The starting design is a nanobody of 124 residues that sits against the strands and neighbouring loops of a cold shock protein, touching it with all three CDRs.

Target sequence: MANGTVDFFNDTGGYGFISTDDGDLDDDEDVFFHMEDVGGPDLEEGTDVEFDIESSPKGPRAANVVRQ

Starting design: QVQLQESGGGLVQAGGSLRLSCTTSGFISNSYIMSWFRQAPGEEREFVGEIVIAVDDTRYADSVKGRFTISRDNAKNTFYLQMNSLKTEDTAVYYCARKRPKYYGTSLSYYDPWGQGTQVTVSS

Predicted complex (target, then binder):
Amino acid sequence: MANGTVDFFNDTGGYGFISTDDGDLDDDEDVFFHMEDVGGPDLEEGTDVEFDIESSPKGPRAANVVRQ
Amino acid sequence: QVQLQESGGGLVQAGGSLRLSCTTSGFISNSYIMSWFRQAPGEEREFVGEIVIAVDDTRYADSVKGRFTISRDNAKNTFYLQMNSLKTEDTAVYYCARKRPKYYGTSLSYYDPWGQGTQVTVSS
């Protein structure tokens, strides 16, 4: 379980990035999410969220993204 | 530390094509945006285009839209700028640079690292 803030959101593309200090990531990396991994209402830039970090060959990805 | 190096610049006639490469010293994760900039003599660096690594989504400055295409080759840690229908006003030093997505916009201070640049000269 990690916490972060949506700092980038491309509504047309259905994806964004979460800025976080939680988890095993470097402090200067953001975590990619796709809207298919979001529970509940639409997100926007500035939304505080809880999520899980999943590893992938391309890098970290957020799962189970929900508004705090 | 990741390092960026551009290559493929040179002299080309107007209407011609040129492909630039940006080779990275290591893997760049899906957490980043890679961008191309250019700088003509006496001017500030200006945004050319970007690729969002996680989804291969691209966006271009109006001045190059329809003529320039950004792509990448994951197997070679390389990003490309394909430049077609070149004009004399495309003459510049071209740079690749990396940005975190949390930095909204194209302010030059958002990018780290930068490549060293490669000169493109378009003759009439």

All structures and binding effects described here are inferred by computation, and none has been measured. Residues are numbered sequentially along each chain, without an antibody numbering scheme, and every mutation is in the binder.

The binder's CDR2 covers an aromatic patch formed by target Y15, F17 and F32. CDR1 lies against the target's K58 and G59 and the backbone of its D30, while CDR3 reaches target F17 and the acidic D7, D28, D30 and E45. Each round mutates the running best, which at first is the starting design.

Round 1 makes V52Y in CDR2, where the valine rests against target Y15 and F17. The variant comes out behind in the prediction. It cannot be placed on the target with confidence, so its contacts are unknown, but a tyrosine may be too bulky for the space the valine fills.

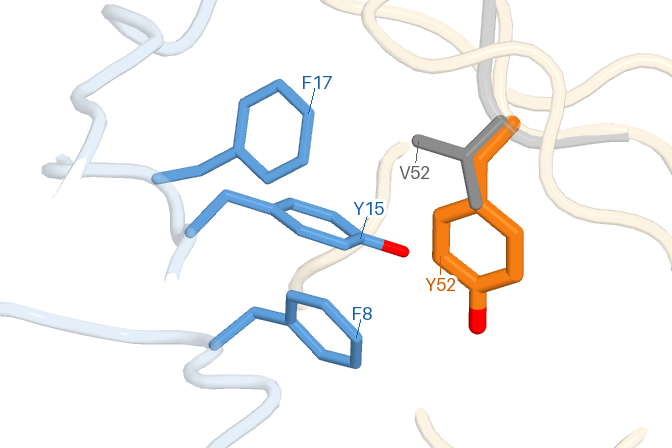
V52Y beside target F8, Y15 and F17, with the old side chain in gray, the new one in orange and target residues in blue. In every panel, a dashed line is a polar contact in that particular model; the description keeps to bonds found in a majority of the models.

Round 2 tests R100Y in CDR3. The arginine forms a salt bridge with target D30 and lies against D28, hydrogen bonding to its backbone. The prediction puts this variant behind, with no reliable pose. Tyrosine can donate a hydrogen bond, but it lacks the positive charge that probably suits this acidic loop.

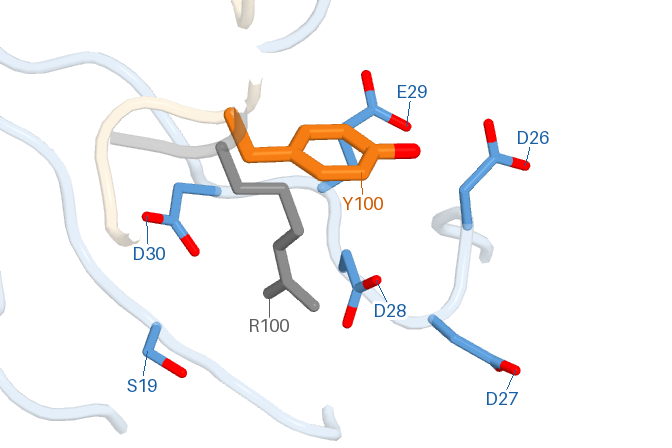
R100Y and the target loop from D26 to D30.

In round 3, A54P replaces a CDR2 alanine that touches target F32. This design also falls behind, and its placement is uncertain. Proline restricts the backbone and removes an amide hydrogen, either of which could distort CDR2.

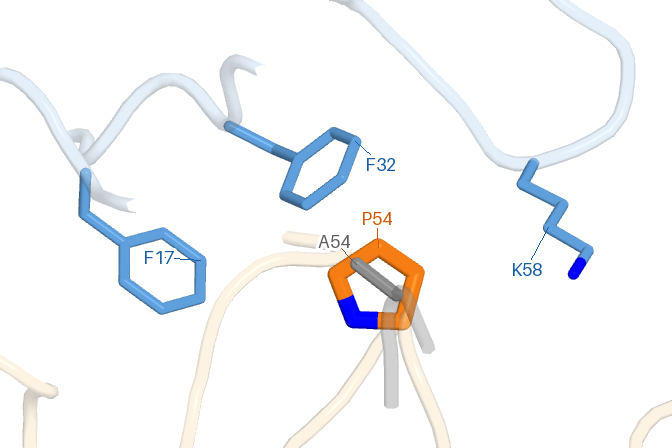
A54P near target F17, F32 and K58.

Round 4 combines S31H, V52W and D57I. Binder S31 hydrogen bonds to the backbone of target D30, V52 meets target Y15 and F17, and D57 hydrogen bonds to target N10 and Y15. The combination comes out far behind in the prediction and has no dependable pose. Crowding at position 52 would agree with round 1, and isoleucine cannot make the aspartate's hydrogen bonds, but these effects cannot be separated.

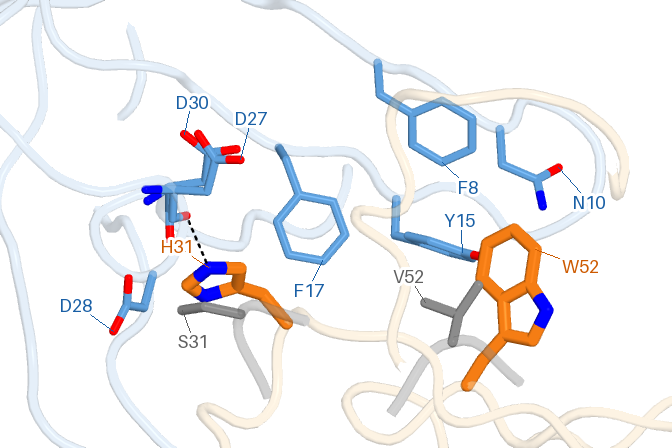
S31H and V52W with target residues including Y15, F17 and D30.

Round 5 brings together I53H, D56I and R100T. The two CDR2 residues only graze target K58, whereas R100 engages the acidic loop. The result is far behind the running best, again without a trustworthy placement. Loss of the arginine is a plausible cause, although the CDR2 mutations may contribute.

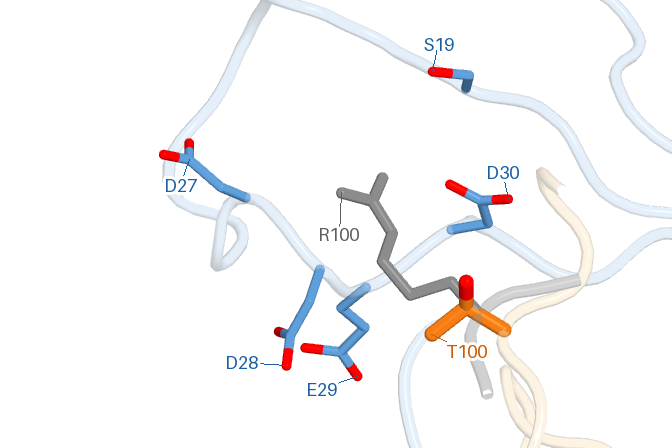
R100T beside target S19 and D27 to D30.

Round 6 introduces D56Q, D57S and Y104S. Binder D56 brushes target K58, D57 bonds to target N10 and Y15, and Y104 in CDR3 leans on target E45. The variant comes out about level and is not kept. Q56 and S104 make no lasting contact, and S57 hardly reaches target Y15. Elsewhere, binder S29 and S31 pick up target E29, and framework R72 no longer sits near the similarly charged target K58, so gains may offset losses.

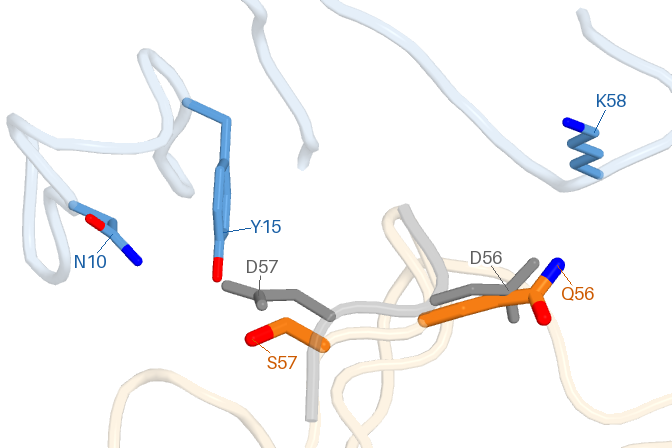
D57S and D56Q with target N10, Y15 and K58.

Round 7 changes consecutive CDR3 residues through R100Y, P101M and K102R. R100 holds the acidic loop, P101 lies against target F17 and D30, and K102 touches target D7. In the prediction this design lands far behind, and no pose is convincing. Since R100Y alone costs less, the other mutations appear to add harm, perhaps because the proline helps to shape CDR3.

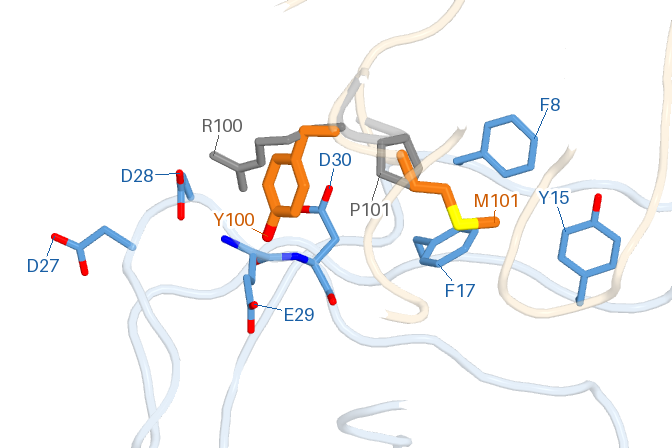
R100Y and P101M, laid onto the earlier design's pose, near target F17, D28 and D30.

Round 8 makes the single mutation Y104R, at the tyrosine that leans on target E45. It comes out ahead in the prediction and becomes the running best. R104 forms a salt bridge with target E45, and binder R100 now also packs against target D30. The likely reason is that a positive side chain complements the glutamate better than a neutral ring does.

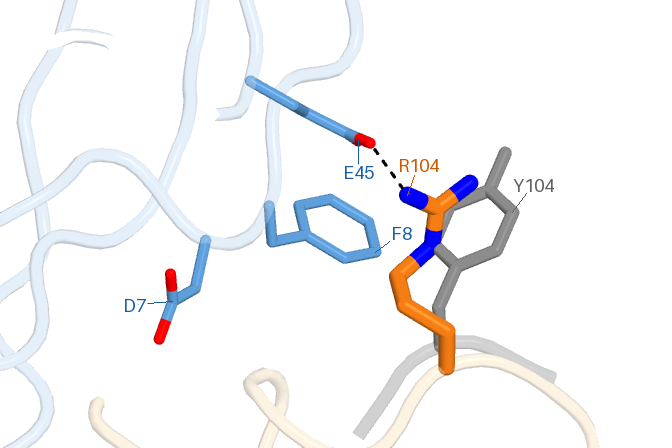
Y104R with target D7, F8 and E45.

With R104 carried forward, round 9 tests R100D, replacing the arginine that contacts target D28 and pairs with D30. The variant finishes far behind and cannot be positioned reliably. A carboxylate here would face the target's own carboxylates, and repulsion could explain why reversing the charge costs more than the neutral tyrosine does.

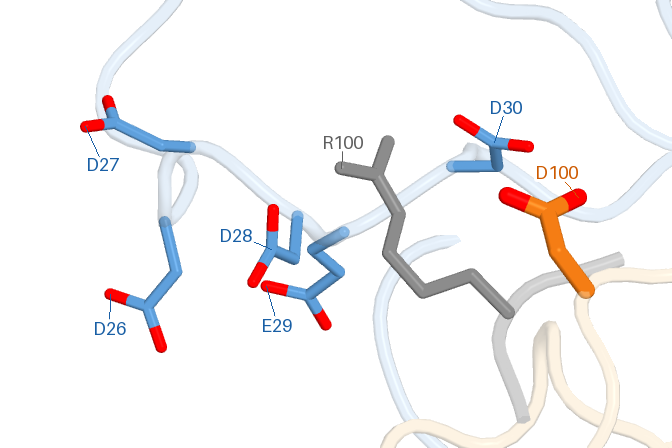
R100D and target residues D26 to D30.

Round 10 makes S31I in CDR1, where the serine touches target D30 and hydrogen bonds to its backbone. The prediction places it behind. Isoleucine keeps contact with target D30 and reaches P60, but the hydrogen bond is gone, suggesting that nonpolar contact does not make up for the small hydroxyl.

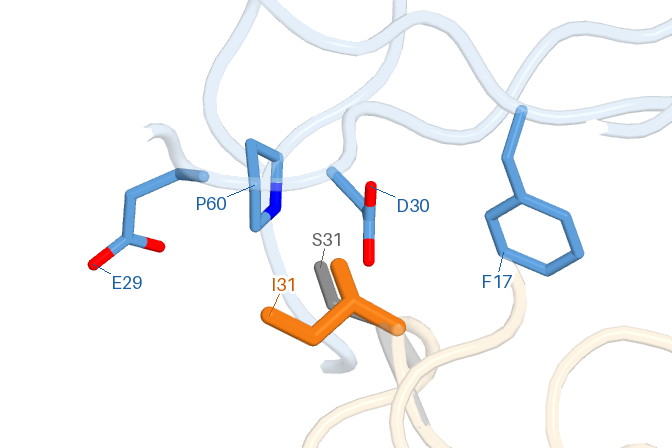
S31I among target F17, E29, D30 and P60.

Round 11 combines S29A, S31E and A54E. Binder S29 skims target K58 to P60, S31 bonds to the backbone of target D30, and A54 touches target F32. This design comes out far behind, with its pose unresolved. One glutamate would approach the acidic loop and the other an aromatic surface, and either could be unfavorable.

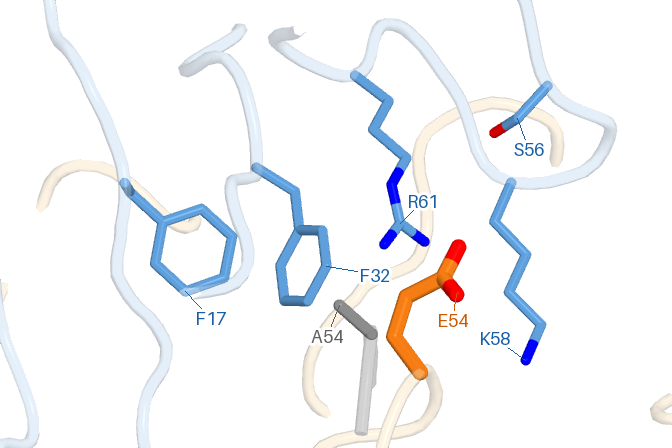
A54E with target F17, F32, S56, K58 and R61.

Round 12 tries A54W alone, at the same alanine beside target F32. The variant comes out far ahead in the prediction and is carried forward. Tryptophan keeps that contact and extends across target K58, G59, P60 and R61, with a backbone hydrogen bond to K58. CDR1 adjusts: F27 leaves target K58, N30 changes how it bonds to that residue's backbone, and S29 bonds to target E29. The broad indole ring probably fills space that alanine leaves empty.

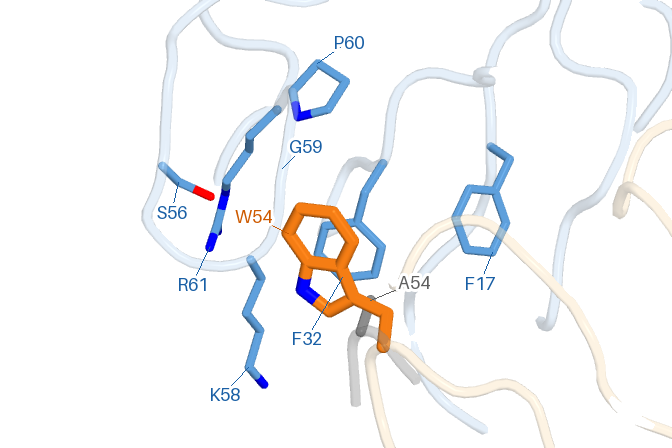
A54W with target F17, F32 and K58 to R61.

Round 13 applies N30D, W54Y and R100E. Binder N30 bonds to the backbone of target K58, W54 spans target F32 and K58 to R61, and R100 now forms salt bridges with target D28 and D30. The design drops far behind. D30 of the binder lacks the asparagine's hydrogen bond, and Y54 gains one to target S56 but loses G59 to R61. Binder I33 loses a contact with target F8, and E100 sits close to target D28 and D30. Repulsion and reduced packing probably both contribute.

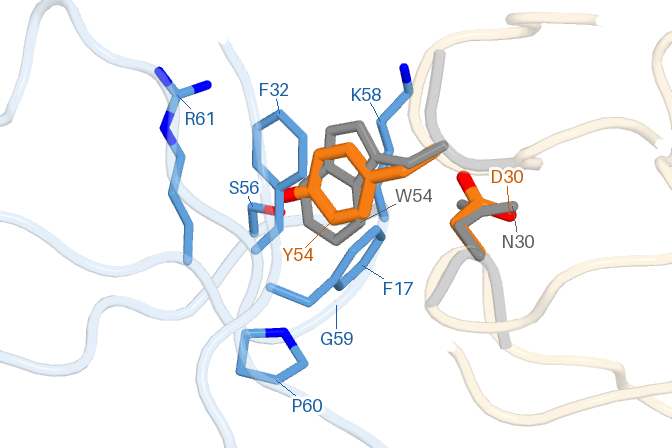
W54Y and N30D near target F32, S56 and K58 to R61.

In round 14, D57M replaces the aspartate that hydrogen bonds to target N10 and Y15. It comes out behind in the prediction. Methionine still rests on target Y15 but makes neither bond, and binder I33 and R100 lose contact with target F8 and the D27 backbone, respectively. This edge of the aromatic patch seems to prefer a good hydrogen bond acceptor.

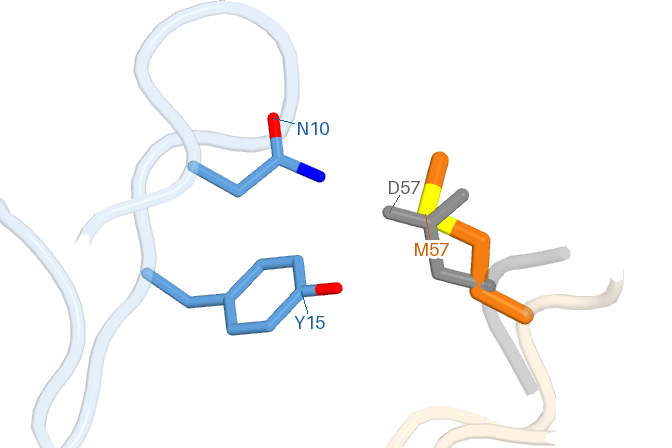
D57M beside target N10 and Y15.

Round 15 makes T106I at a CDR3 position with no persistent target contact. The prediction is essentially unchanged, and the threonine stays. Isoleucine does not engage the target either, which probably explains the indifference.

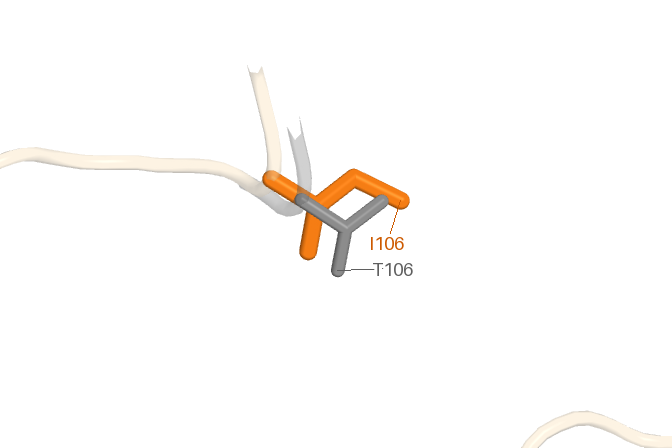
T106I, with no target residue near enough to be drawn.

Round 16 combines N30S, Y32N and L108V. In CDR1, N30 bonds to the backbone of target K58 and Y32 rests on target D28, while L108 in CDR3 has no stable contact. The variant moves ahead in the prediction, and all three mutations are kept. S30 preserves the bond to target K58, N32 hydrogen bonds to the backbone of target D28, and V108 remains uninvolved. Binder R98 gains a salt bridge with target D28, although R100 loses its bond to that backbone, and S29 and W54 release target E29 and P60, respectively. Better polar pairing around target D28 may explain the gain, but no single mutation can be credited.

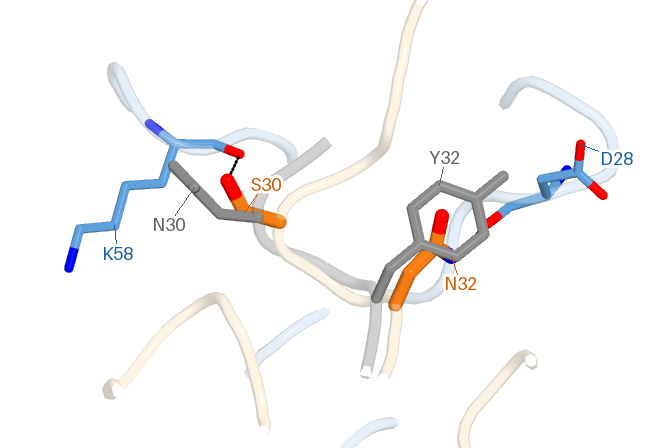
N30S and Y32N with target D28 and K58.

Round 17 tests D57E, lengthening the side chain that bonds to target N10 and Y15. The two designs come out about even, so the aspartate remains. Glutamate keeps the same hydrogen bonds, which suggests, together with round 14, that the carboxylate matters more than its exact reach.

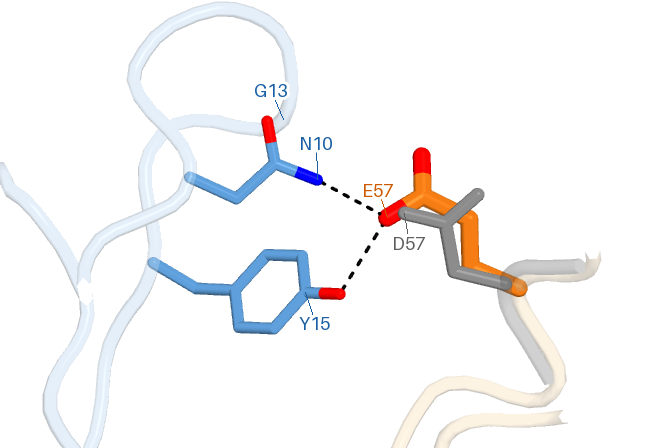
D57E beside target N10, G13 and Y15.

Round 18 introduces F27S, S31Y and W54E. Binder F27 only brushes target D26 and E29, S31 contacts target F17 and D30, and W54 now covers target F17, F32, K58 and G59. The prediction leaves the variant far behind, without a credible pose. Exchanging the indole for a charge is a likely cause, though the loss of the small serine may matter too.

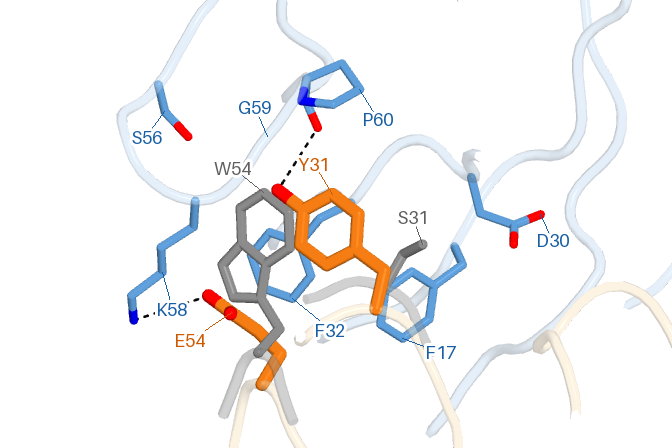
S31Y and W54E with target residues including F17, D30, F32 and K58.

Round 19 makes V55L in CDR2, where the valine sits against target Y15 and F32. The variant comes out behind. Leucine touches the same residues, so the contacts do not explain the difference, although the shorter, beta-branched valine may fit more snugly.

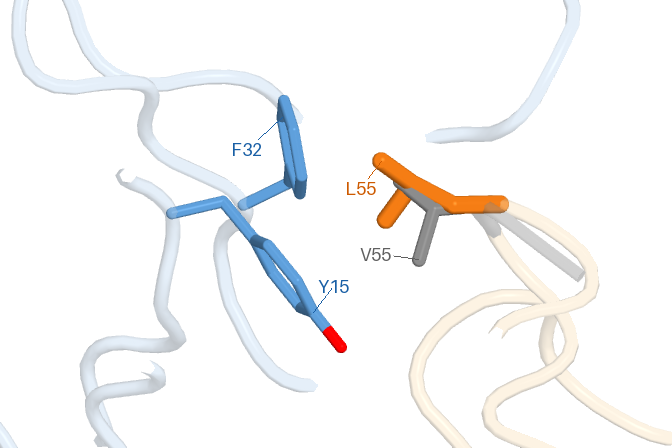
V55L beside target Y15 and F32.

The best design overall is therefore that of round 16, carrying N30S, Y32N, A54W, Y104R and L108V. It comes out far ahead of the starting design in the prediction, and its interface is modelled with confidence.

Final design: QVQLQESGGGLVQAGGSLRLSCTTSGFISSSNIMSWFRQAPGEEREFVGEIVIWVDDTRYADSVKGRFTISRDNAKNTFYLQMNSLKTEDTAVYYCARKRPKYRGTSVSYYDPWGQGTQVTVSS

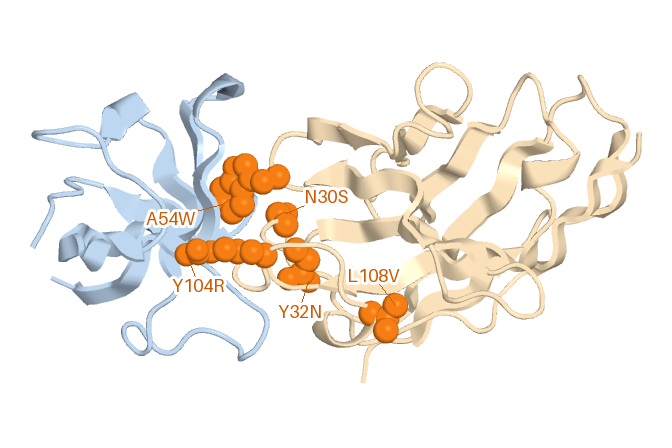
The whole final complex, with the target in pale blue, the binder in pale orange and side chains that differ from the start as orange spheres.

Against this target, the predictions favor a binder that covers the aromatic patch with well-fitted nonpolar side chains and meets the acidic residues with positive charge. In CDR2 this means tryptophan at 54, reaching from target F17 and F32 to K58 and G59, flanked by compact valines at 52 and 55. A carboxylate at 57 suits target N10 and Y15, although serine is tolerated there in one combination. In CDR3, arginines at 100 and 104 pair with target D30 and E45, supported by R98 at target D28 and P101 on target F8 and F17. Small polar residues at binder positions 30 to 32 supply hydrogen bonds to the target's backbone, while 106 and 108 lie outside the interface.

The predictions disfavor replacing binder R100, above all with an acid, as well as larger residues at 31, 52 or 55, proline at 54 and methionine at 57. Glutamate at 31 or 54 also looks unfavorable, though that evidence comes only from combined mutations.